A nanobody against GrlR, one mutant at a time

The target was GrlR, a negative regulator of type III secretion, from an unclassified Candidatus Kentron.

Target sequence: MSNILNGLWTVAFETTMDRYGRGVVVIDNDRVLGGDAGYYYSGTCHITENKLDIDLMIIRYSPNDISVFGNLDHFQLKINGQFDEREFTAIGNIPDIPEISDMGIIIRGTKKEDLA

Starting nanobody, numbered sequentially along the chain: QVQLVESGGGLVQAGGSLRLSCAASGRIPSTDEVGWFRQAPGKEREFVAVVKWSSGKTDYAHSVKGRFTISRDNAKNTVYLQMNSLKPEDTAVYYCAVLEYGTVFEYRAYWGQGTQVTVSS

The predicted pose of the binder on its target:
């Protein structure tokens, strides 16, 4: 079944600590693949009406002279939000890091291209 | 490259207080954060508290909320950790770090040498 979110998306991230980031994802039915300068993303997408649920594994691929959240080279990001036409707005949570799981990540997506 | 020097560690009885200081050499970019981490023997280094250099916004590990307070003094290029109601489980080497975020998921940390905090029962 074709997902109406199918396409190439730019995404913007913002946390309550004013941390900012940007990335790109492709949504292809139930698959989500993407990345940014340090991490790639691999996971699944489910939609119900105008609600969006994405479950990603965030995996470091950058050279590893840099400390990251604890000792994690990969972690889960759960994204729940809503979409409308070519945009979505969502909240992301990182359940694998309980000390910062209260910190919400605001995620905004904009579709740039449809899939063929 | 910023260098960090921690001070203020020591031995204290349970229920007591300590104030840690972290003096930074060089300019800390406004977008960076400065924080405290700790490592107990046989355990991994864990987050304690962080302050955004520009805004003063703070965040804390759940285990220290209400007992520890992080603050910064931009003019003195220094970050403080006020630790109250100390418990034996707070015993650890405390490390100061400047956190340079590249993405919301990734930071590069520049660590200090650490200062020992020992809380006796």
């Amino acid at each position: 079944m074709s997902n109406i979110l199918n396409g190439l998306w730019t995404v913007a991230f913002e946390t309550t600590m004013d941390r900012y980031g940007r990335g790109v994802v492709v949504i292809d039915n139930d698959r989500v693949l993407g990345g940014d300068a340090g991490y790639y993303y691999s996971g699944t997408c489910h939609i119900t009406e105008n609600k969006l649920d994405i479950d990603l594994m965030i995996i470091r691929y950058s050279p590893n002279d840099i400390s990251v959240f604890g000792n994690l080279d990969h972690f889960q990001l759960k994204i729940n939000g809503q979409f409308d036409e070519r945009e979505f707005t969502a909240i992301g949570n990182i359940p694998d890091i309980p000390e910062i799981s209260d910190m919400g990540i605001i995620i905004r997506g904009t579709k740039k291209e449809d899939l063929a | 490259q910023v260098q960090l020097v921690e001070s203020g560690g020591g031995l204290v009885q349970a229920g007591g207080s300590l104030r840690l200081s972290c003096a930074a050499s060089g300019r800390i970019p406004s977008t960076d954060e400065v924080g405290w981490f700790r490592q107990a023997p046989g355990k991994e280094r864990e987050f304690v508290a962080v302050v955004k250099w520009s805004s003063g916004k703070t965040d804390y590990a759940h285990s220290v909320k209400g007992r520890f307070t992080i603050s910064r003094d931009n003019a003195k290029n220094t970050v403080y950790l006020q630790m109250n109601s100390l418990k034996p489980e707070d015993t650890a080497v405390y490390y100061c770090a400047v956190l340079e975020y590249g993405t919301v998921f990734e930071y590069r940390a520049y660590w200090g040498q650490g200062t020992q905090v020992t809380v006796s029962s």

No experiment stands behind any structure or binding outcome here; all are computed predictions.

The first mutant changed Val104 to Leu in the binder's CDR3 and tied with the starting design on predicted affinity. Valine had nestled against the target's Phe13, Thr15, Tyr20 and Ile105. Leucine kept Phe13 and Ile105 but traded the others for Arg19, while the binder's Phe105 lost touch with the target's Leu77. The larger side chain seemed only to rearrange the packing, so the starting design remained the running best.

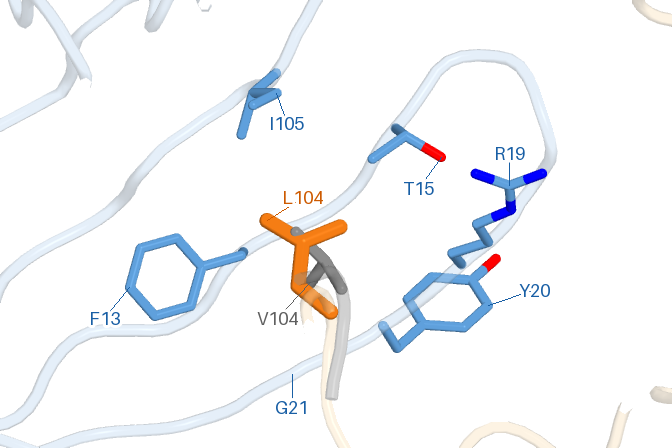
Val104 to Leu, with the old side chain in gray, the new one in orange and target residues, including Phe13, Arg19 and Ile105, in blue. The close-ups each come from a single predicted structure, whose polar contacts are dashed; some don't hold up in repeat predictions, and the text doesn't count them.

Changing Lys52 to Ile in CDR2 loosened the binder's predicted hold. Lysine had lain along the target's Met17 and Asp18 and hydrogen-bonded to the Met17 backbone. The mutant could not be placed reliably on the target, perhaps because isoleucine offers a greasy surface but no side-chain hydrogen-bond donor.

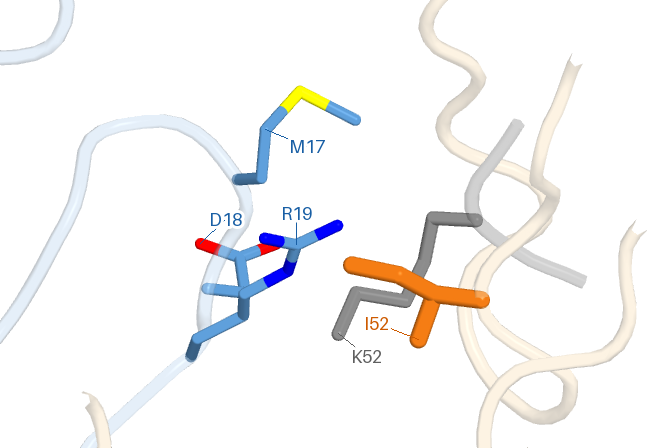
Lys52 to Ile, beside the target's Met17, Asp18 and Arg19.

Changing the binder's Lys52 to Asp meant a loss in predicted complex formation, with no dependable binding arrangement. Aspartate cannot replace lysine as a donor either, and it would bring negative charge near the target's Asp18. Both substitutions suggested a need for lysine's reach and positive tip, and Lys52 stayed.

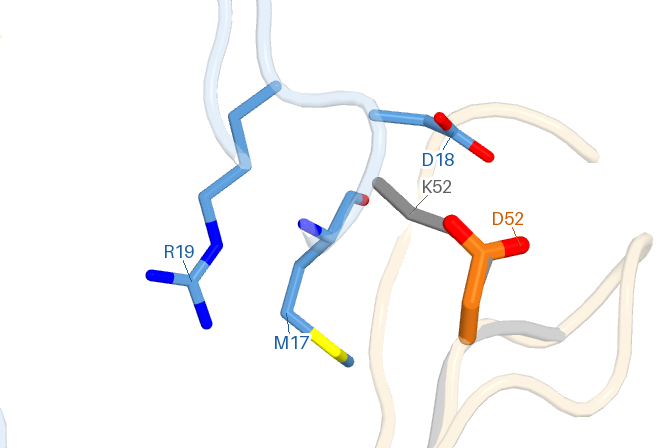
Lys52 to Asp, laid onto the earlier design's pose near the target's Met17, Asp18 and Arg19.

The calculations indicated that Lys57 to Thr, also in CDR2, disfavored binding. Lysine had rested against the target's Asp18 and formed a salt bridge with it. Threonine is short and neutral, so it could not supply that charge pair, which may be why the modelled complex became uncertain.

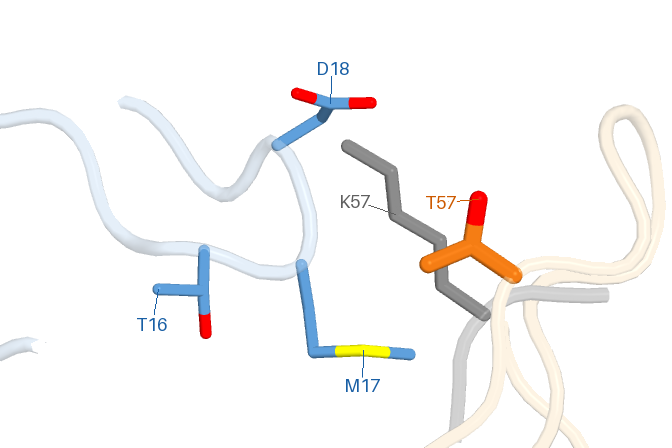
Lys57 to Thr, near the target's Thr16, Met17 and Asp18.

A mutant combining Glu33 to Asp in CDR1 with Val104 to Pro in CDR3 lost to the running best on predicted affinity. Glu33 had formed a salt bridge with the target's Arg19, and Val104 had sat against the patch around the target's Phe13. Aspartate keeps the charge but shortens the reach, while proline constrains the backbone and removes its amide hydrogen. No reliable placement emerged, and either change could have been responsible.

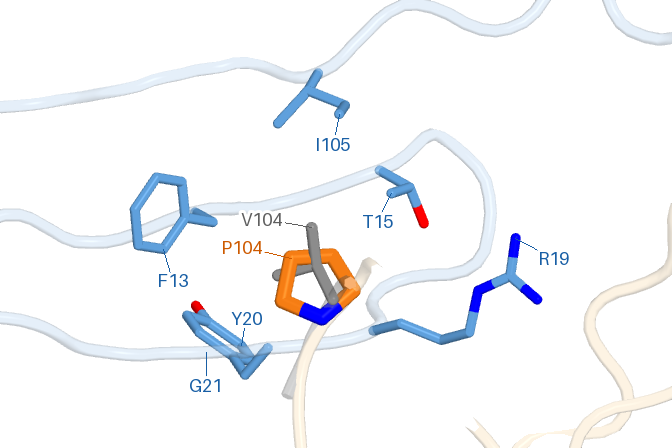
The Val104 to Pro change, among the target's Phe13, Thr15, Tyr20 and Ile105.

With the binder's Glu33 changed to Ser alone, the predicted hold was looser and the docking unclear. Serine is polar, but lacks both the length and the charge that had let glutamate pair with the target's Arg19. This pointed to the salt bridge as an anchor.

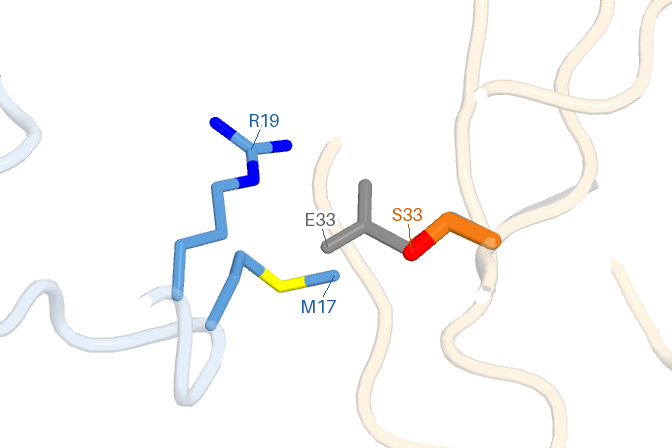
Glu33 to Ser, laid onto the earlier design's pose beside the target's Met17 and Arg19.

Changing Thr58 to Glu in CDR2 brought a gain in predicted complex formation. Both the old and new residues only grazed the target's Met17, so the contacts did not explain the improvement. The mutant became the running best, and Glu58 was carried forward.

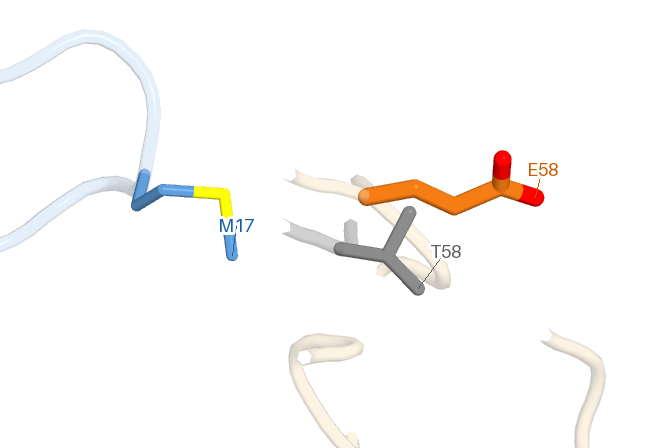
Thr58 to Glu, next to the target's Met17.

In the calculations, changing the binder's Glu33 to Gln strongly disfavored binding and left no trustworthy model of the complex. Glutamine has nearly the size and shape of glutamate and can still form hydrogen bonds, but it is neutral. The likely lesson was that the target's Arg19 needed an opposite charge, and that shape alone would not do.

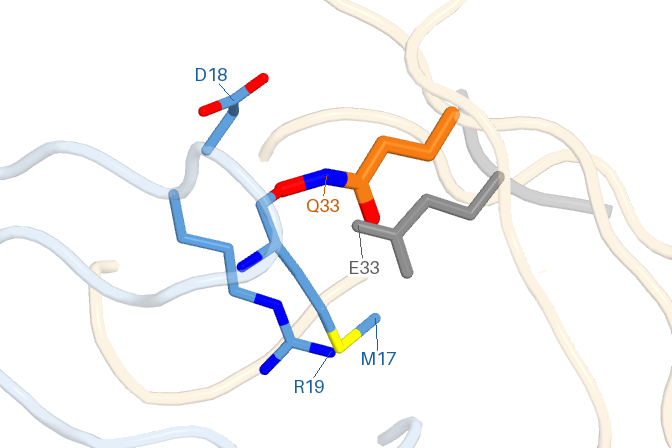
Glu33 to Gln, facing the target's Met17, Asp18 and Arg19.

Against the running best, the Glu33 to Arg mutant lost heavily on predicted affinity. Its position on the target was unresolved. Reversing the charge would both break the salt bridge and confront the target's Arg19 with another positive group, a plausible source of repulsion.

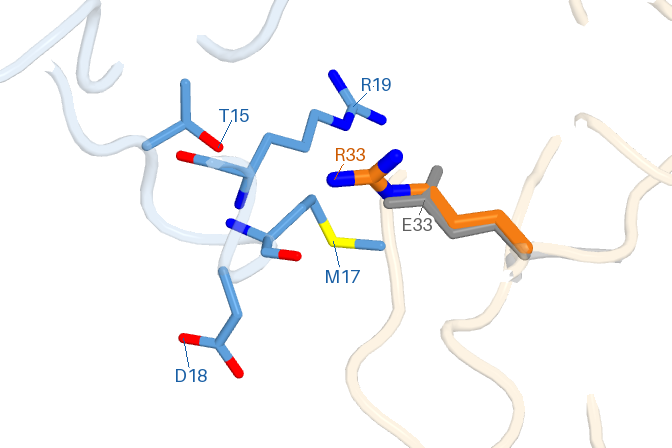
Glu33 to Arg, laid onto the earlier design's pose near the target's Met17, Asp18 and Arg19.

Changing Gly102 to Ile in CDR3 tightened the predicted hold. Glycine had made no consistent contact, whereas isoleucine brushed the target's Tyr20 and Asp65. Elsewhere, the binder's Lys57 gained a hydrogen bond to the target's Thr16 backbone. With so little direct contact, the benefit may have come from replacing flexible glycine with a branched residue that steadied the loop. This mutant, carrying Glu58 and Ile102, became the running best.

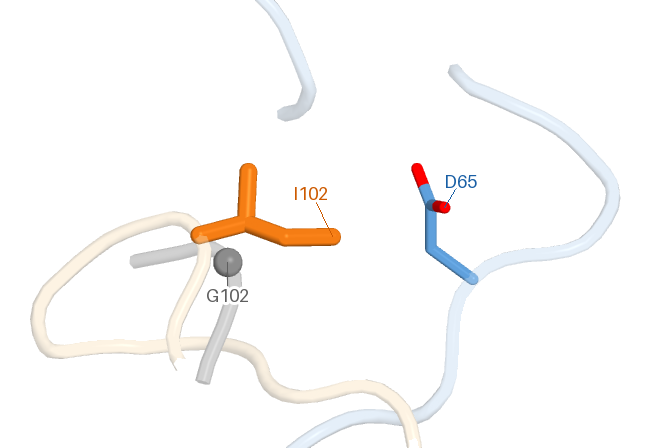
Gly102 to Ile, near the target's Asp65.

Pairing Glu33 to Ile in CDR1 with Tyr101 to Gln in CDR3 caused a large loss in predicted complex formation. Both original residues had engaged the target's Arg19, glutamate through its salt bridge and tyrosine through packing and a hydrogen bond. The mutant found no convincing fit. Losing the glutamate could have been enough, judging by the earlier mutants, so the effect of Gln101 remained unknown.

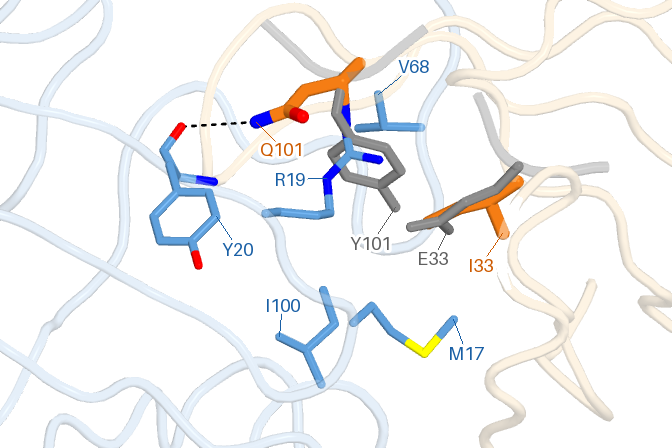
Glu33 to Ile and Tyr101 to Gln, with the target's Met17, Arg19 and Tyr20.

The calculations indicated that Tyr107 to Thr in CDR3 disfavored binding. Threonine still touched the target's Val68, as tyrosine had, but the binder's Val104 lost contact with the target's Thr15. The broad aromatic ring may have helped seat the rest of the loop in a way the small side chain could not.

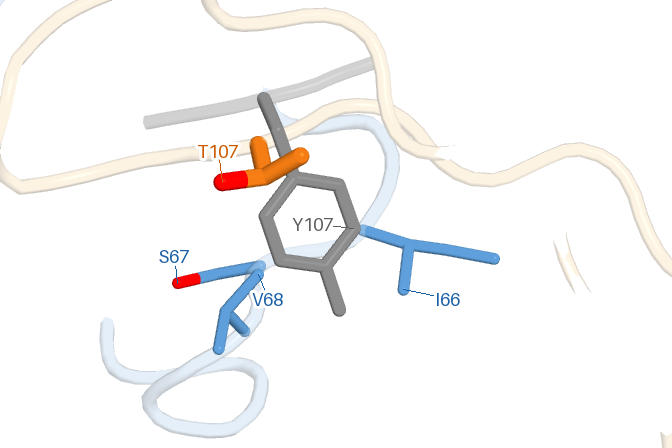
Tyr107 to Thr, beside the target's Ile66, Ser67 and Val68.

The mutant with the binder's Lys57 changed to Arg fell behind the running best on predicted affinity. Arginine preserved the salt bridge to the target's Asp18 and the hydrogen bond to its Thr16 backbone, but leaned on Met17 in place of Asp18. The binder's Glu106 also gained contact with the target's Ile66. These shifts gave no clear reason for the decline, though positive charge alone was apparently insufficient here.

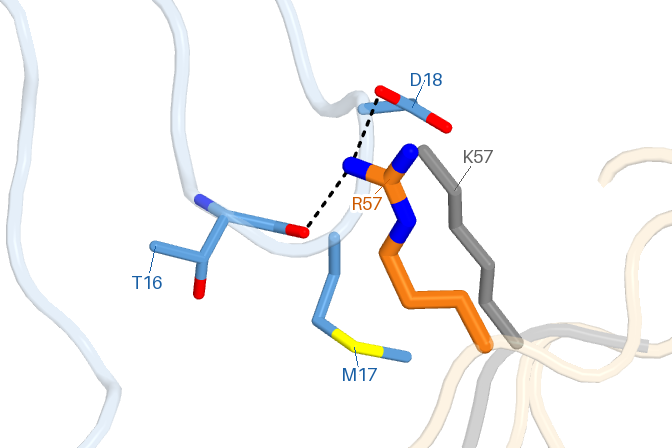
Lys57 to Arg, alongside the target's Thr16, Met17 and Asp18.

Changing the binder's Glu33 to Phe made the predicted hold much looser, with no credible docking. An aromatic ring can interact favorably with arginine, but here it apparently could not replace the salt bridge to the target's Arg19. Its bulk may also have been hard to accommodate.

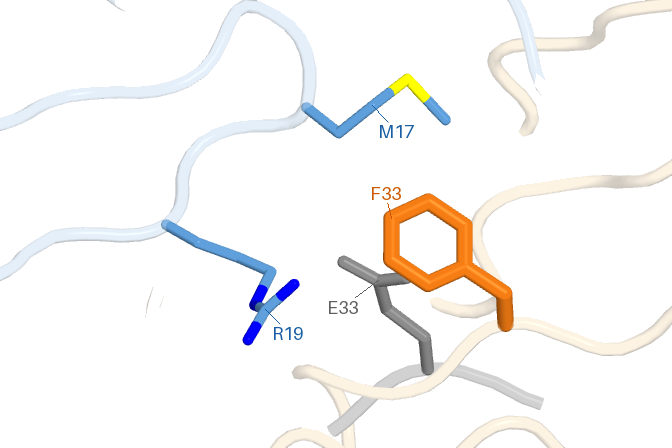
Glu33 to Phe, by the target's Met17 and Arg19.

Changing Phe105 to Ser in CDR3 produced a steep loss in predicted complex formation. The ring had sat among the target's Phe13, Tyr39, Ile58, Phe75 and Leu77, a hydrophobic pocket well suited to it. Small, polar serine would leave much of that space empty, probably explaining why the mutant could not be positioned with any certainty.

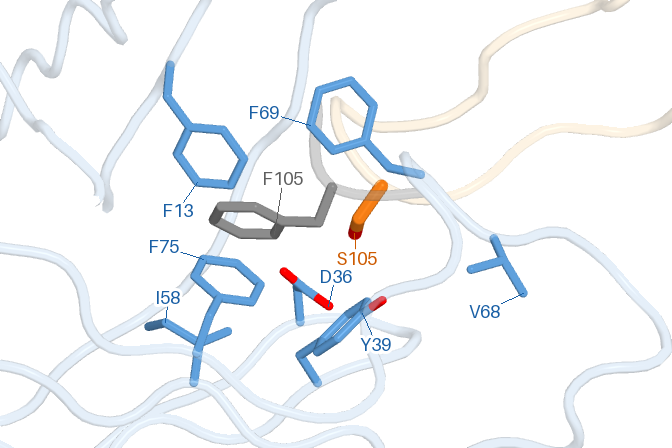
Phe105 to Ser, among the target's Phe13, Tyr39, Ile58 and Phe75.

According to the calculations, changing the binder's Phe105 to Thr also strongly disfavored binding, again without a well-defined complex. Threonine has a methyl group that serine lacks, but it is still polar and far smaller than phenylalanine. Together these mutants suggested that the pocket needed a large nonpolar occupant.

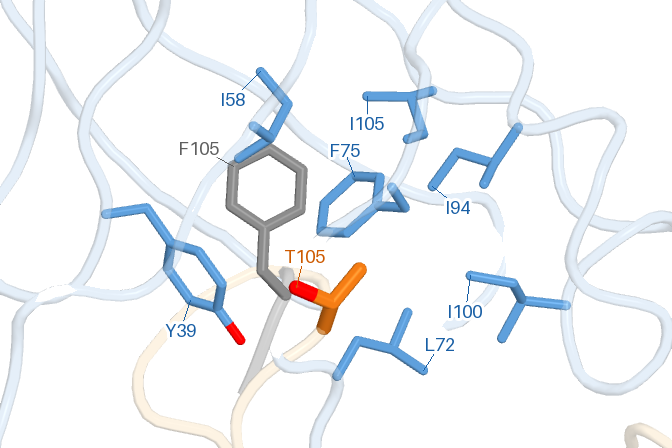
Phe105 to Thr, near the target's Tyr39, Ile58, Phe75 and Ile105.

Against the running best, the Tyr107 to Ile mutant lost by a wide margin on predicted affinity. Isoleucine kept the contact with the target's Val68 and added Phe69, and the backbone of the binder's Phe105 gained a hydrogen bond to the target's Tyr39. However, the binder's Val104 lost the target's Thr15 and Tyr20, and framework Lys65 lost a salt bridge to the target's Asp102. As with threonine, removing the ring seemed to unsettle other parts of the interface, outweighing any local gain.

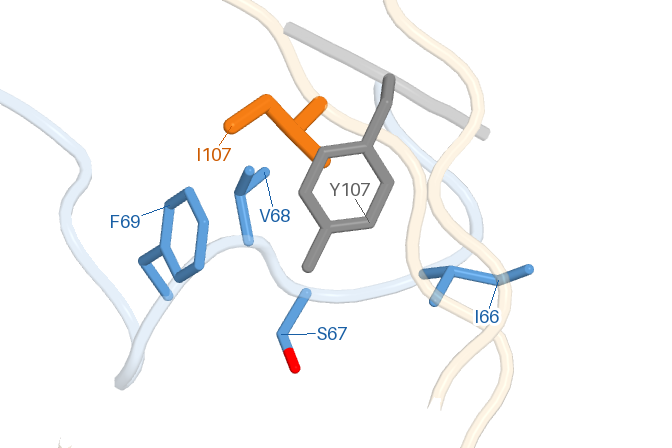
Tyr107 to Ile, against the target's Ile66, Ser67, Val68 and Phe69.

Changing Tyr101 to Asp and Glu106 to Ser together in CDR3 tightened the predicted hold. Asp101 made no lasting contact, giving up tyrosine's packing and hydrogen bond with the target's Arg19. Ser106 still touched the target's Tyr39 and Asp65; glutamate's salt bridge to the target's Arg60 was gone, but so was its like charge beside Asp65. Meanwhile, the binder's Ile102 settled against Arg19, and its Phe105 gained contact with the target's Tyr41 and a backbone hydrogen bond to Tyr39. Relieving repulsion may have let the loop sit better, but neither change was tested alone. Both were kept.

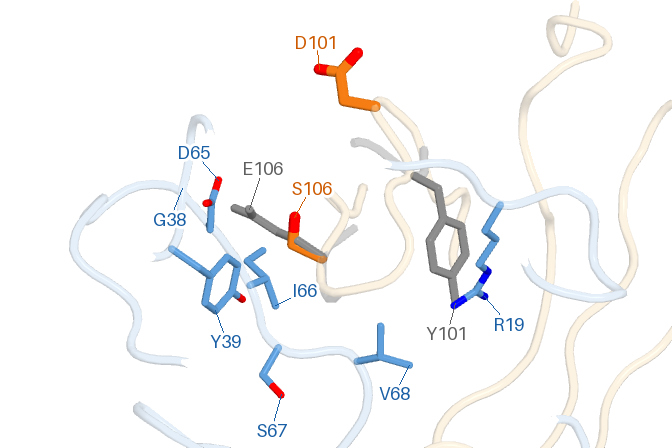
Tyr101 to Asp and Glu106 to Ser, with the target's Arg19, Tyr39 and Asp65.

That mutant was the best design overall, carrying Thr58 to Glu, Tyr101 to Asp, Gly102 to Ile and Glu106 to Ser. It was predicted to bind far better than the starting nanobody, although its modelled interface was only moderately certain.

Final sequence: QVQLVESGGGLVQAGGSLRLSCAASGRIPSTDEVGWFRQAPGKEREFVAVVKWSSGKEDYAHSVKGRFTISRDNAKNTVYLQMNSLKPEDTAVYYCAVLEDITVFSYRAYWGQGTQVTVSS

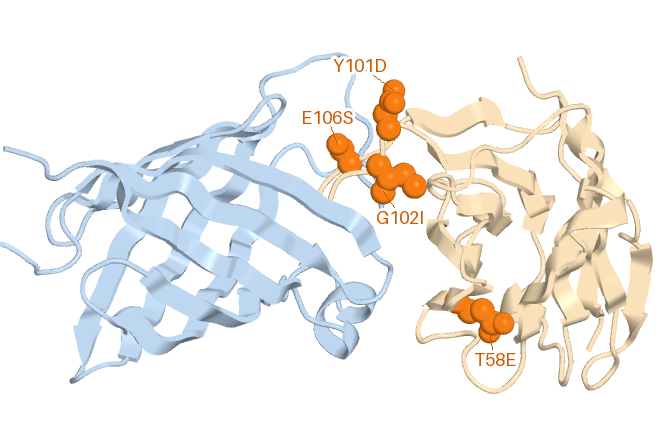
The whole final complex, with the target in pale blue, the binder in pale orange and the side chains that differ from the start as orange spheres.

The predictions favored a binder that combined hydrophobic anchoring with well-placed charges. In CDR3, that meant a large nonpolar ring at position 105 for the pocket around the target's Phe13, Tyr39, Ile58, Phe75 and Leu77. It also meant a modest aliphatic residue at 104, where valine and leucine did about equally well, and tyrosine at 107 against the target's Ile66 to Val68 loop. In the final model, the backbones of binder residues 104 and 107 also hydrogen-bonded to those of the target's Tyr20 and Ile66, respectively.

In CDR1 and CDR2, the predictions favored glutamate at 33 opposite the target's Arg19, and lysines at 52 and 57 along its Thr16 to Asp18 stretch. The gains came around these anchors: glutamate at 58 for unclear reasons, isoleucine over glycine at 102, and Asp101 with Ser106 as a pair. The changes to avoid, by these predictions, were removing the negative charge at 33, putting a small polar residue at 105, exchanging the ring at 107 for a smaller branched side chain, and replacing either lysine, even with arginine at 57.